# Side-chain recognition between a minibinder and ribosomal protein uL22

The target, large ribosomal subunit protein uL22 from Acetivibrio thermocellus: MLTKREKKELGIGKDQGKAILRYARISPRKVRIVLDLIKGKDIDEAYAILRYTPKAASSILFKLLKSAEANATNNNGLNRDNLYVAEAYADQGPTLKRILPRARGSADRIRKRTSHITLVVKERS

The starting design, a 92-residue minibinder: DYYPPLDEDFSGYSAAQMRKLLRAVREVNREIVEKAKSGDEADRELARKAYDNLMMIYFAVQDGEVPNLSPEVREELIAELDARIDEVEAVI

A model of the two together, with the target as the first chain:
């Protein structure tokens, strides 16, 4: 169950649908390439772009867009047929630091960047 | 209600308290993951909250915000957190 603060962060009760995925295990650079493709698009066009763009970010963003749409329609009563991607951005999250064993005794560190991704859908005027 | 608050201060936690926390998290995660598999967006929203909480705990352990963990205990907790994160990521 979402807290009052979390409901406010998601914009419940406003004229939008907002979804946020924090700590996504994909770098901001990689996710922004795909975000730029869907920004400004009607949601049906955005889904088509994500479905047919063969990038790791596409699956993540498809699911996140479905959540933003659901927040717009189910929680805020917006008309699905008029929704477009009004905001699509990623902030840099913390870095995963993994240590891999090596046969010769030195540990290597793998650094994996994370992203905080926000999608907002709104009705067109 | 499902997890400790996102702003939980772990600085006073012992290894035993961290293990107890992760055992509780594992029990709650199992139910959340099973419900999210149905594809209901409300259930996926809860799974995303579970993911957020797991990652917050992960970075607290990784970045030394739980002091006095031995290297062996730290690796143990990270491995448990990795497994729980992977399970939730699959449904979000």
């Amino acid at each position: 169950m979402l807290t009052k603060r979390e409901k406010k962060e998601l914009g419940i009760g406003k004229d939008q649908g907002k979804a946020i995925l924090r700590y996504a295990r994909i770098s901001p650079r990689k996710v922004r390439i795909v975000l730029d493709l869907i920004k400004g698009k009607d949601i049906d066009e955005a889904y088509a772009i994500l479905r047919y763009t063969p990038k790791a970010a596409s699956s993540i963003l498809f699911k996140l867009l479905k959540s933003a749409e659901a927040n717009a329609t189910n929680n805020n009563g917006l008309n699905r047929d008029n929704l477009y991607v009004a905001e699509a951005y990623a902030d840099q999250g913390p870095t995963l630091k993994r240590i891999l064993p090596r046969a010769r005794g030195s540990a290597d560190r793998i650094r994996k960047r994370t992203s905080h991704i926000t999608l907002v859908v709104k009705e067109r005027s | 209600d499902y997890y400790p608050p996102l702003d939980e201060d772990f600085s006073g936690y012992s290894a035993a308290q961290m293990r107890k926390l992760l055992r509780a998290v594992r029990e709650v995660n199992r139910e959340i993951v099973e419900k999210a598999k149905s594809g209901d967006e409300a259930d996926r929203e809860l799974a995303r909250k579970a993911y957020d909480n797991l990652m917050m705990i992960y970075f607290a352990v990784q970045d030394g915000e739980v002091p006095n963990l031995s290297p062996e205990v730290r690796e143990e907790l990270i491995a448990e957190l990795d497994a729980r994160i992977d399970e939730v990521e699959a449904v979000i």

The binder lays its second helix across the target's strands, which present Leu21, Arg22, Tyr23 and the stretch from Pro94 to Arg98. The site also takes in the target's loop residue Arg25, its N-terminal segment, and a helix bearing Lys63, Ser67 and Ala70.

All structures and outcomes here are computed predictions about the interface, not measurements. Each step makes substitutions in the incumbent, the best design so far, and they are carried forward only if the variant replaces it. Residues belong to the binder unless identified as the target's.

## Step 1: E41T, R48V and D86Y

Glu41 and Arg48, in helix 2, both hydrogen-bond to target Ser67, while Asp86 in helix 3 forms a salt bridge with target Arg25. With all three replaced, computed binding goes down. Thr41 keeps only its contact with target Ala70, and Val48 and Tyr86 scarcely reach the surface. The lost polar pairings probably contribute, though their costs cannot be separated.

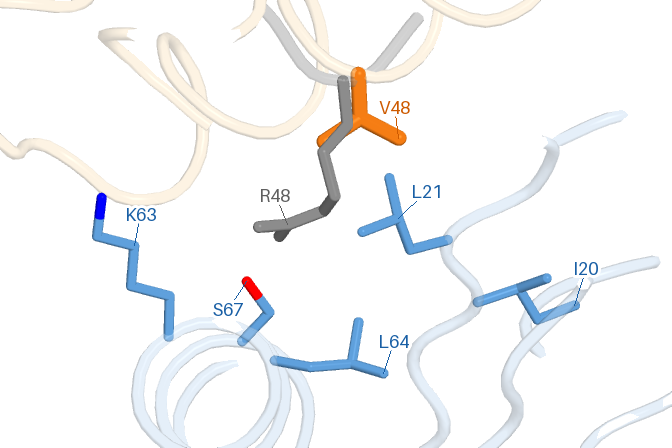
R48V is shown with the old side chain in gray, the new one in orange, and target residues including Ile20, Leu21 and Ser67 in blue. Dashes in these pictures mark polar contacts in a single prediction; the text goes by what most predictions agree on, which may be fewer bonds.

## Step 2: M56R

Met56, in helix 2, rests against target Tyr23. Arginine here is predicted to be helpful, and the variant becomes the incumbent. Arg56 lies against the same ring, as its long side chain allows, so the contacts do not explain the gain.

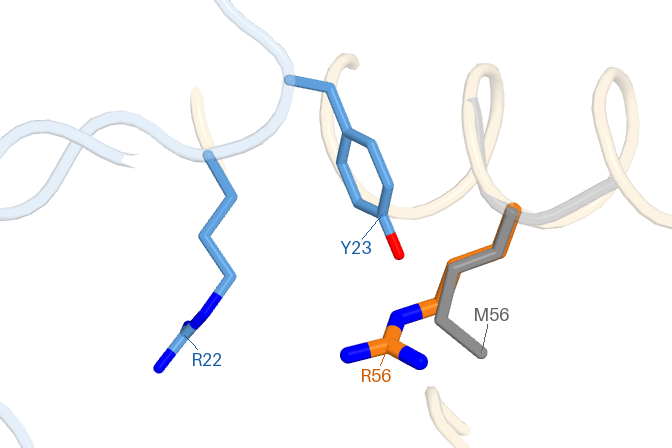
M56R is shown beside target Arg22 and Tyr23.

## Step 3: R48E, M55F and A79E

Arg48 touches target Leu21, Leu64 and Ser67, Met55 lies against target Tyr23 and Arg25, and Ala79 has no steady partner. The modelled interface deteriorates sharply. Glu48 keeps the serine hydrogen bond but loses both leucines, Phe55 adds target Leu96, and Glu79 remains unengaged. Lost packing at 48 or a poorly accommodated ring at 55 could be responsible.

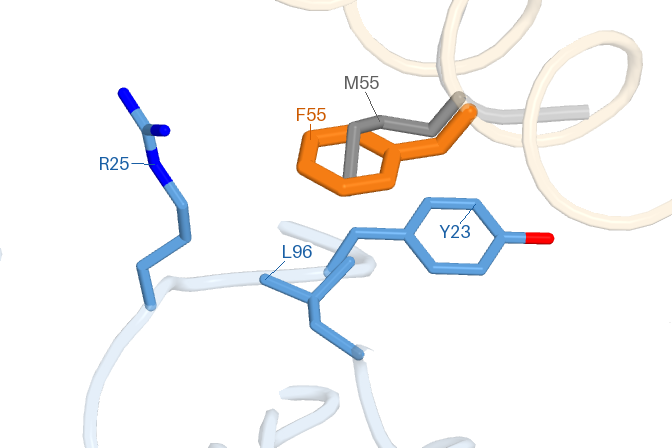
M55F is shown among target Tyr23, Arg25 and Leu96.

## Step 4: D52I

Asp52, midway along helix 2, sits against target Arg22 and Tyr23 and forms a salt bridge with the arginine. Isoleucine is expected to hurt badly, and the binder can no longer be placed reliably. A branched hydrocarbon cannot pair with arginine's charge, which suggests that the bridge is an anchor.

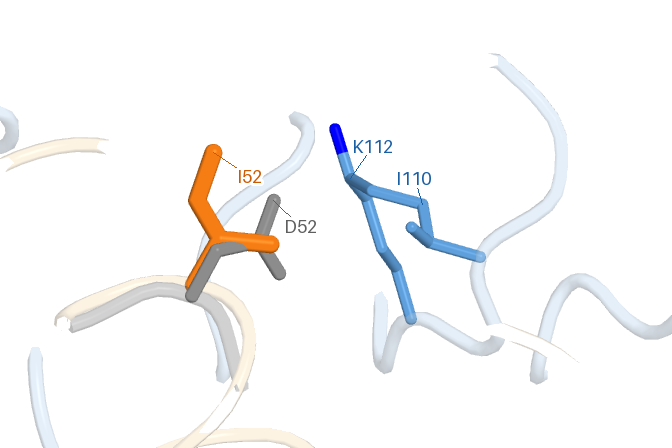
D52I is shown near target Ile110 and Lys112, with the old binder laid onto the new pose.

## Step 5: R48Q, Y51L and E89R

Arg48 spans target Leu21, Leu64 and Ser67, Tyr51 hydrogen-bonds to the backbone of target Tyr23, and Glu89 pairs with target Arg25. Computed binding falls steeply, leaving no dependable arrangement of the chains. Leucine lacks tyrosine's hydroxyl, glutamine has less reach than arginine, and the charge at 89 is reversed; any of these may matter.

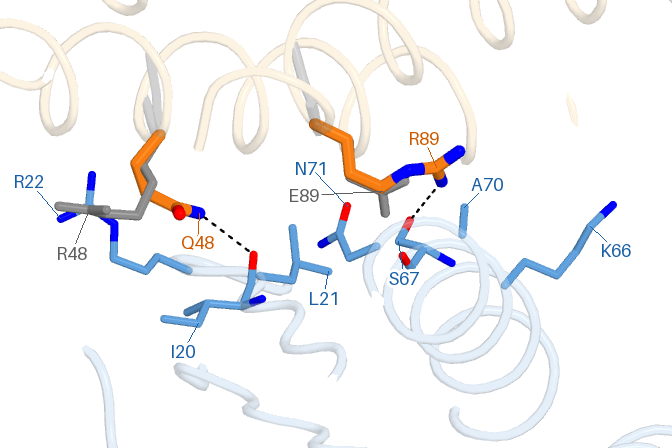
R48Q and E89R are shown with target residues including Leu21, Arg22 and Ser67, the old binder overlaid on the new pose.

## Step 6: D86Q, E89P and I92L

Near the binder's C-terminus, Asp86 and Glu89 both form salt bridges with target Arg25, and Ile92 grazes target Leu21 and Lys63. The modelled interface improves, and all three substitutions are carried forward.

Gln86 now lies against target Arg98, and Leu92 against target Leu21. The target's Arg25 trades its salt bridges for hydrogen bonds to Tyr51 and to the backbone of Ile85 and Pro89. Proline may stiffen the tail in a shape that offers carbonyls to the arginine, but the gain belongs to the set.

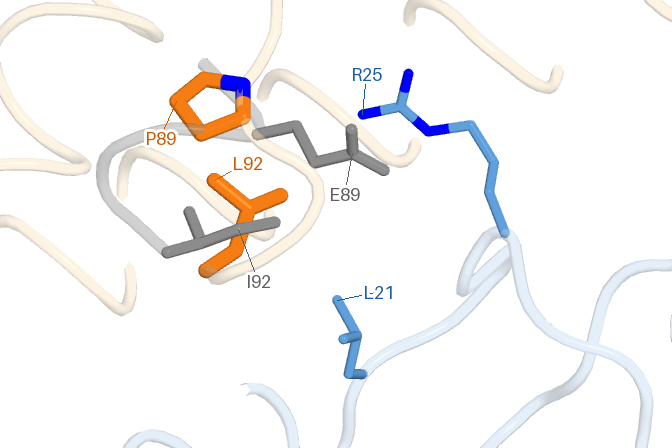
I92L and E89P are shown with target Leu21 and Arg25.

## Step 7: E41L, Q62D and E75D

Glu41 hydrogen-bonds to target Ser67, Gln62 to the backbone of target Thr95 and Lys97, and Glu75 pairs with target Arg109. The combination is predicted to be harmless but no better, so the incumbent stays. Leu41 retains packing against target Lys66 and Ala70, Asp75 disengages, and Asp62 forms salt bridges with target Lys97 and Arg109. The new charge pairs may offset the lost bonds.

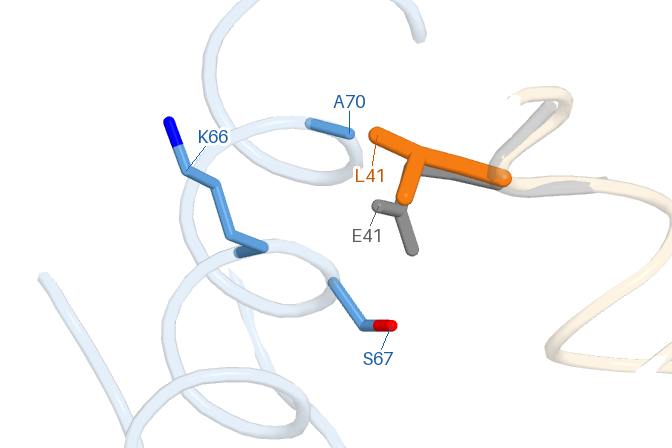
E41L is shown against target Lys66, Ser67 and Ala70.

## Step 8: L6Q, F59L and V91H

Leu6 brushes target Arg5 and Glu6, and Val91 meets target Ser59, Ile60 and Lys63. Phe59, in helix 2, covers target Tyr23, Pro94, Thr95 and Leu96. Together these substitutions are expected to hurt. Gln6 and His91 gain hydrogen bonds to target Glu6 and Lys63 respectively, but Leu59 loses target Thr95 and Leu96, which may outweigh them.

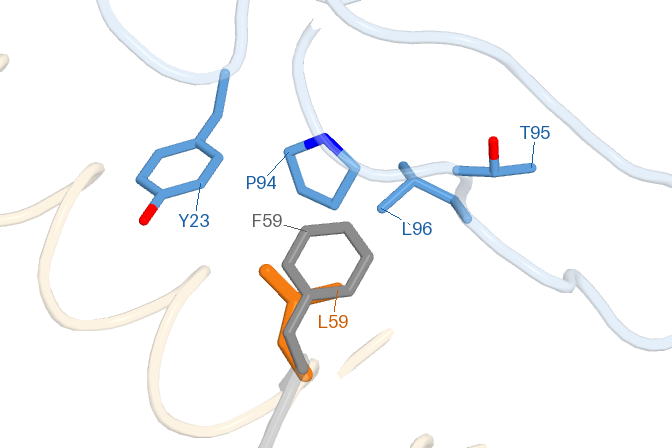
F59L is shown with target Tyr23, Pro94, Thr95 and Leu96.

## Step 9: F59I

Phe59, which spans target Tyr23 and Pro94 to Leu96, now changes alone. Computed binding drops. Ile59 reaches only target Pro94, suggesting that this patch needs the breadth of a ring as well as hydrophobicity.

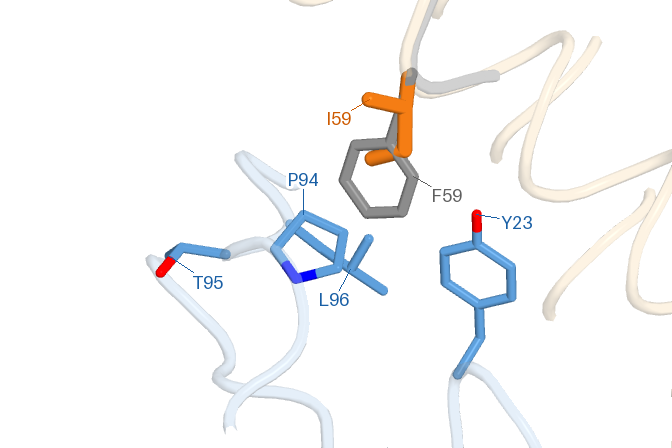
F59I is shown facing target Tyr23 and Pro94 to Leu96.

## Step 10: L6D, A36Y and D82E

Leu6 lightly touches target Arg5 and Glu6, Ala36 in helix 1 just reaches target Lys63, and Asp82 pairs with target Arg98. The set is predicted to be harmful. Asp6 bridges to target Arg5 but sits near the like charge of target Glu6. Tyr36 bonds to target Lys63 through its backbone, and Glu82 leaves its salt bridge for target Ile99. Repulsion and the lost bridge are both plausible costs.

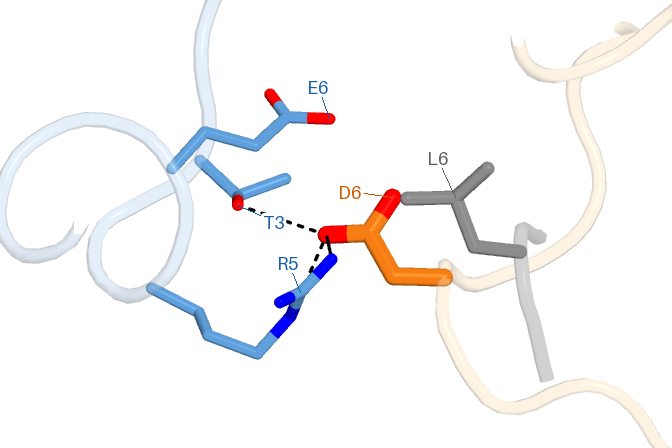
L6D is shown beside target Thr3, Arg5 and Glu6.

## Step 11: D7M, E41I and D82Q

Asp7 skims target Arg5, Glu41 hydrogen-bonds to target Ser67, and Asp82 bridges to target Arg98. Computed binding goes far down, and the binder's position becomes uncertain. Removing three acids may spoil the electrostatic match to a largely basic surface.

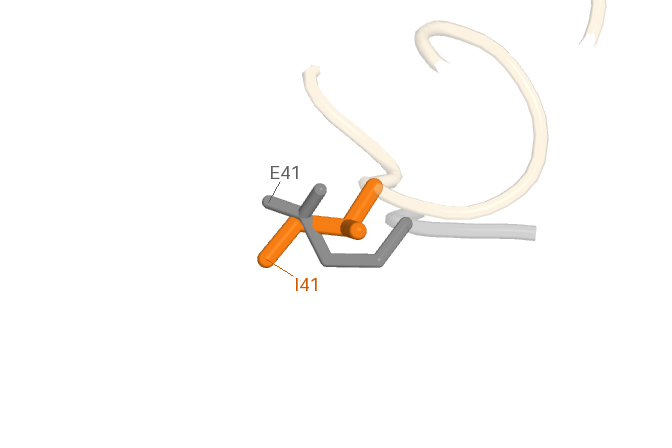
E41I is shown with the old binder laid onto the new pose and no target residue close enough to draw.

## Step 12: Q62R

Gln62, late in helix 2, hydrogen-bonds to the backbone of target Thr95 and Lys97. Arginine is predicted to be very harmful, and no trustworthy pose emerges. A longer, positive side chain probably fits poorly near target Lys97 and Arg109, where aspartate was tolerated in step 7.

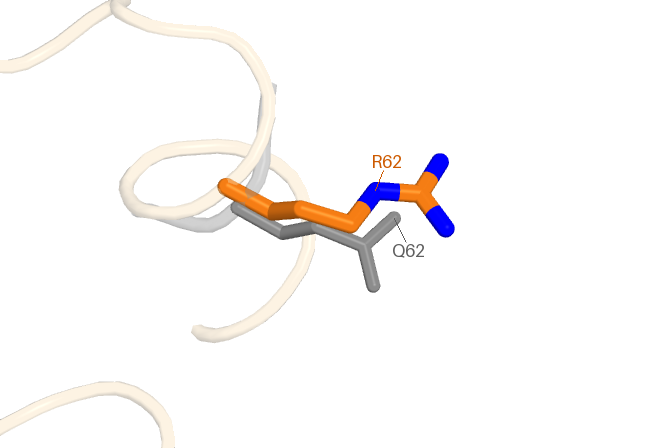
Q62R is shown with the old binder overlaid on the new pose, with no target residue in drawing range.

## Step 13: R44I

Arg44, in helix 2, lies against target Lys63 and hydrogen-bonds to its backbone, bringing positive charges close together. With isoleucine, computed binding goes up, and this variant takes over as incumbent. Ile44 keeps the packing, presumably along the lysine's hydrocarbon stem. Relief from repulsion seems to be worth more than the hydrogen bond.

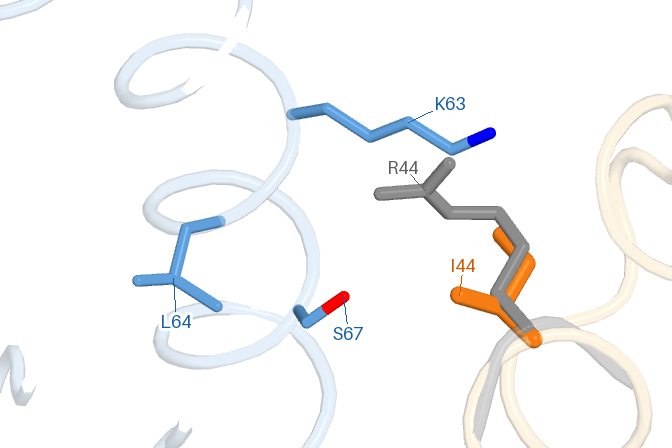
R44I is shown against target Lys63, Leu64 and Ser67.

## Step 14: V88L

Val88, in the C-terminal loop, hydrogen-bonds through its backbone to target Arg25. Leucine is expected to hurt slightly. That bond survives, but packing is lost between Leu92 and target Leu21 and between Asp52 and target Arg22, perhaps because the extra bulk nudges the fit.

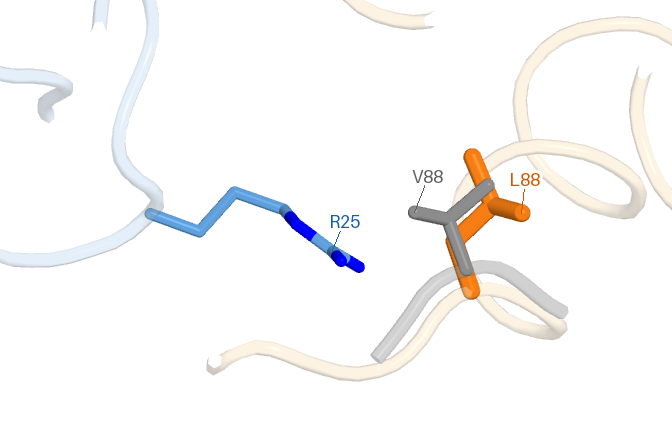
V88L is shown next to target Arg25.

## Step 15: F59Y

Phe59 sets its ring against target Tyr23 and Pro94 to Leu96. When a hydroxyl is added, the modelled interface deteriorates. Tyr59 hydrogen-bonds to the backbone of target Pro94, Thr95 and Leu96, yet no longer packs against the leucine, and Gln62 loses its bond to target Thr95. The hydroxyl appears to displace interactions better than those it makes.

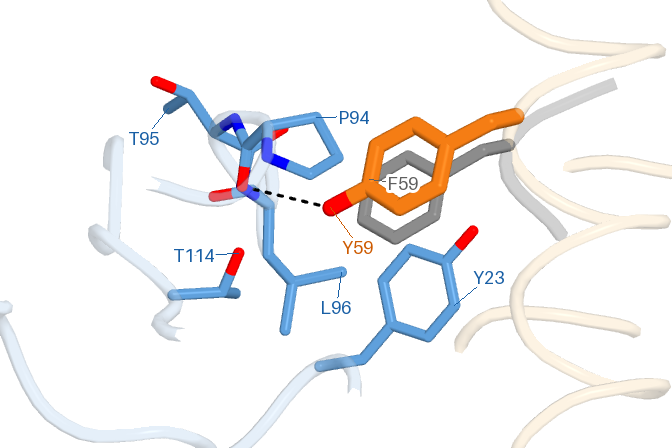
F59Y is shown among target Tyr23, Pro94 to Leu96, and Thr114.

## Step 16: R56M, Q62E and V88S

Arg56 rests on target Tyr23, Gln62 bonds to the backbone of target Thr95 and Lys97, and the backbone of Val88 engages target Arg25. A large fall in computed binding follows, with no reliable pose. R56M undoes an earlier gain, and glutamate lacks glutamine's hydrogen-bond donor, but the loss cannot be assigned to any one substitution.

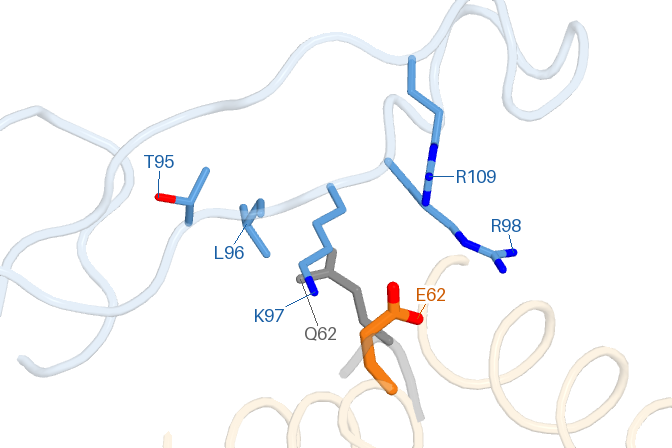
Q62E is shown with target Thr95 to Arg98 and Arg109.

## Step 17: R48Q, Y58R and F59Q

Arg48 contacts target Leu21 and Ser67, while Tyr58 and Phe59 share target Leu96. These replacements are expected to hurt severely, and the docking is too uncertain to read. Exchanging both rings for polar side chains probably strips the target's strand of its hydrophobic cover.

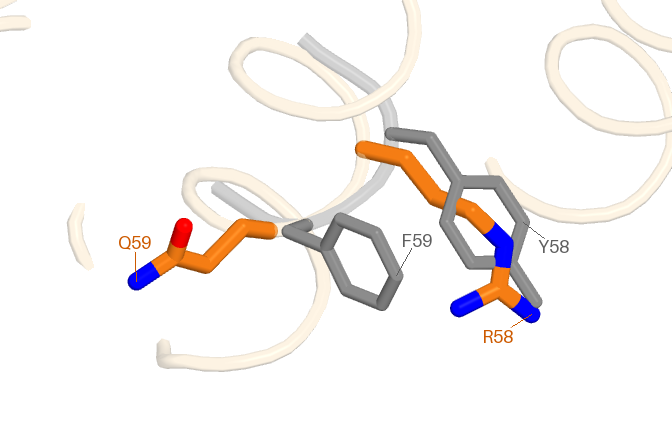
F59Q and Y58R are shown with the old binder laid onto the new pose and no target residue near enough to include.

## Step 18: A90F

Ala90, in the C-terminal loop, makes only glancing contact with target Arg25 and Ile60. Phenylalanine makes the modelled interface deteriorate greatly. The ring packs against both, but Ala36 and Ile44 lose their contacts with target Lys63, and Leu46 leaves target Met1. The added bulk may act as a wedge.

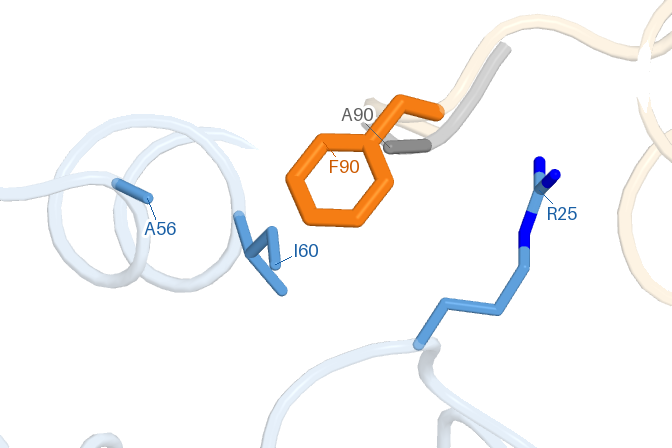
A90F is shown among target Arg25, Ala56 and Ile60.

## Step 19: Y51L, D52S and F59Q

Tyr51, Asp52 and Phe59 all touch target Tyr23, and Asp52 also bridges to target Arg22. The combination is predicted to be strongly harmful. The binder shifts, Leu51 and Ser52 hardly meet the target, and Gln59 hydrogen-bonds to target Tyr23 while packing only against target Pro94. The central grip of helix 2 seems largely gone.

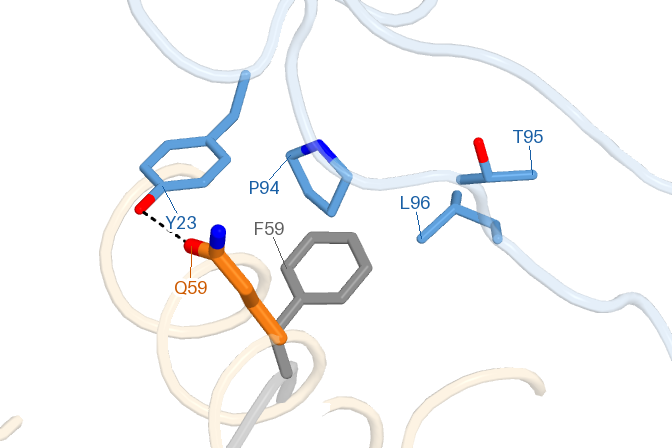
F59Q is shown beside target Tyr23 and Pro94 to Leu96.

## The final design

The best design overall is the incumbent from step 13, carrying R44I, M56R, D86Q, E89P and I92L. Its computed binding is far better than that of the start.

Its sequence: DYYPPLDEDFSGYSAAQMRKLLRAVREVNREIVEKAKSGDEADIELARKAYDNLMRIYFAVQDGEVPNLSPEVREELIAELDARIQEVPAVL

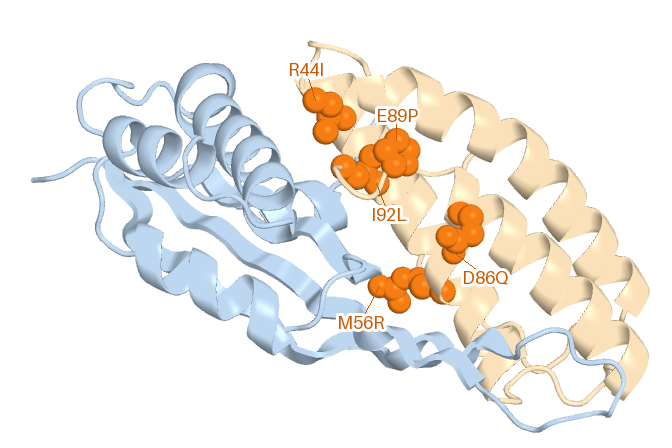
The whole complex is shown with the target in pale blue, the binder in pale orange, and the side chains that differ from the start as orange spheres.

## What uL22 wants from a binder

The predictions favor a helix centered on target Tyr23. Single substitutions point to aspartate at 52, paired with target Arg22, and phenylalanine at 59, covering target Pro94 to Leu96. They also favor arginine over methionine at 56, and isoleucine over arginine at 44, beside target Lys63. Glutamine suits the exposed target backbone opposite 62, with aspartate tolerated in one combination.

Arg48, Tyr51, Tyr58 and Asp82 look worth keeping, though they change only in groups. The same caution applies to the favored tail of Gln86, Pro89 and Leu92, which holds target Arg25 through backbone hydrogen bonds.

The predictions disfavor arginine at 62, a hydrophobic replacement for the acid at 52, a smaller or hydroxylated side chain at 59, and added bulk at 90 or, more mildly, at 88. New contacts at one position are not expected to help when they cost the established fit elsewhere.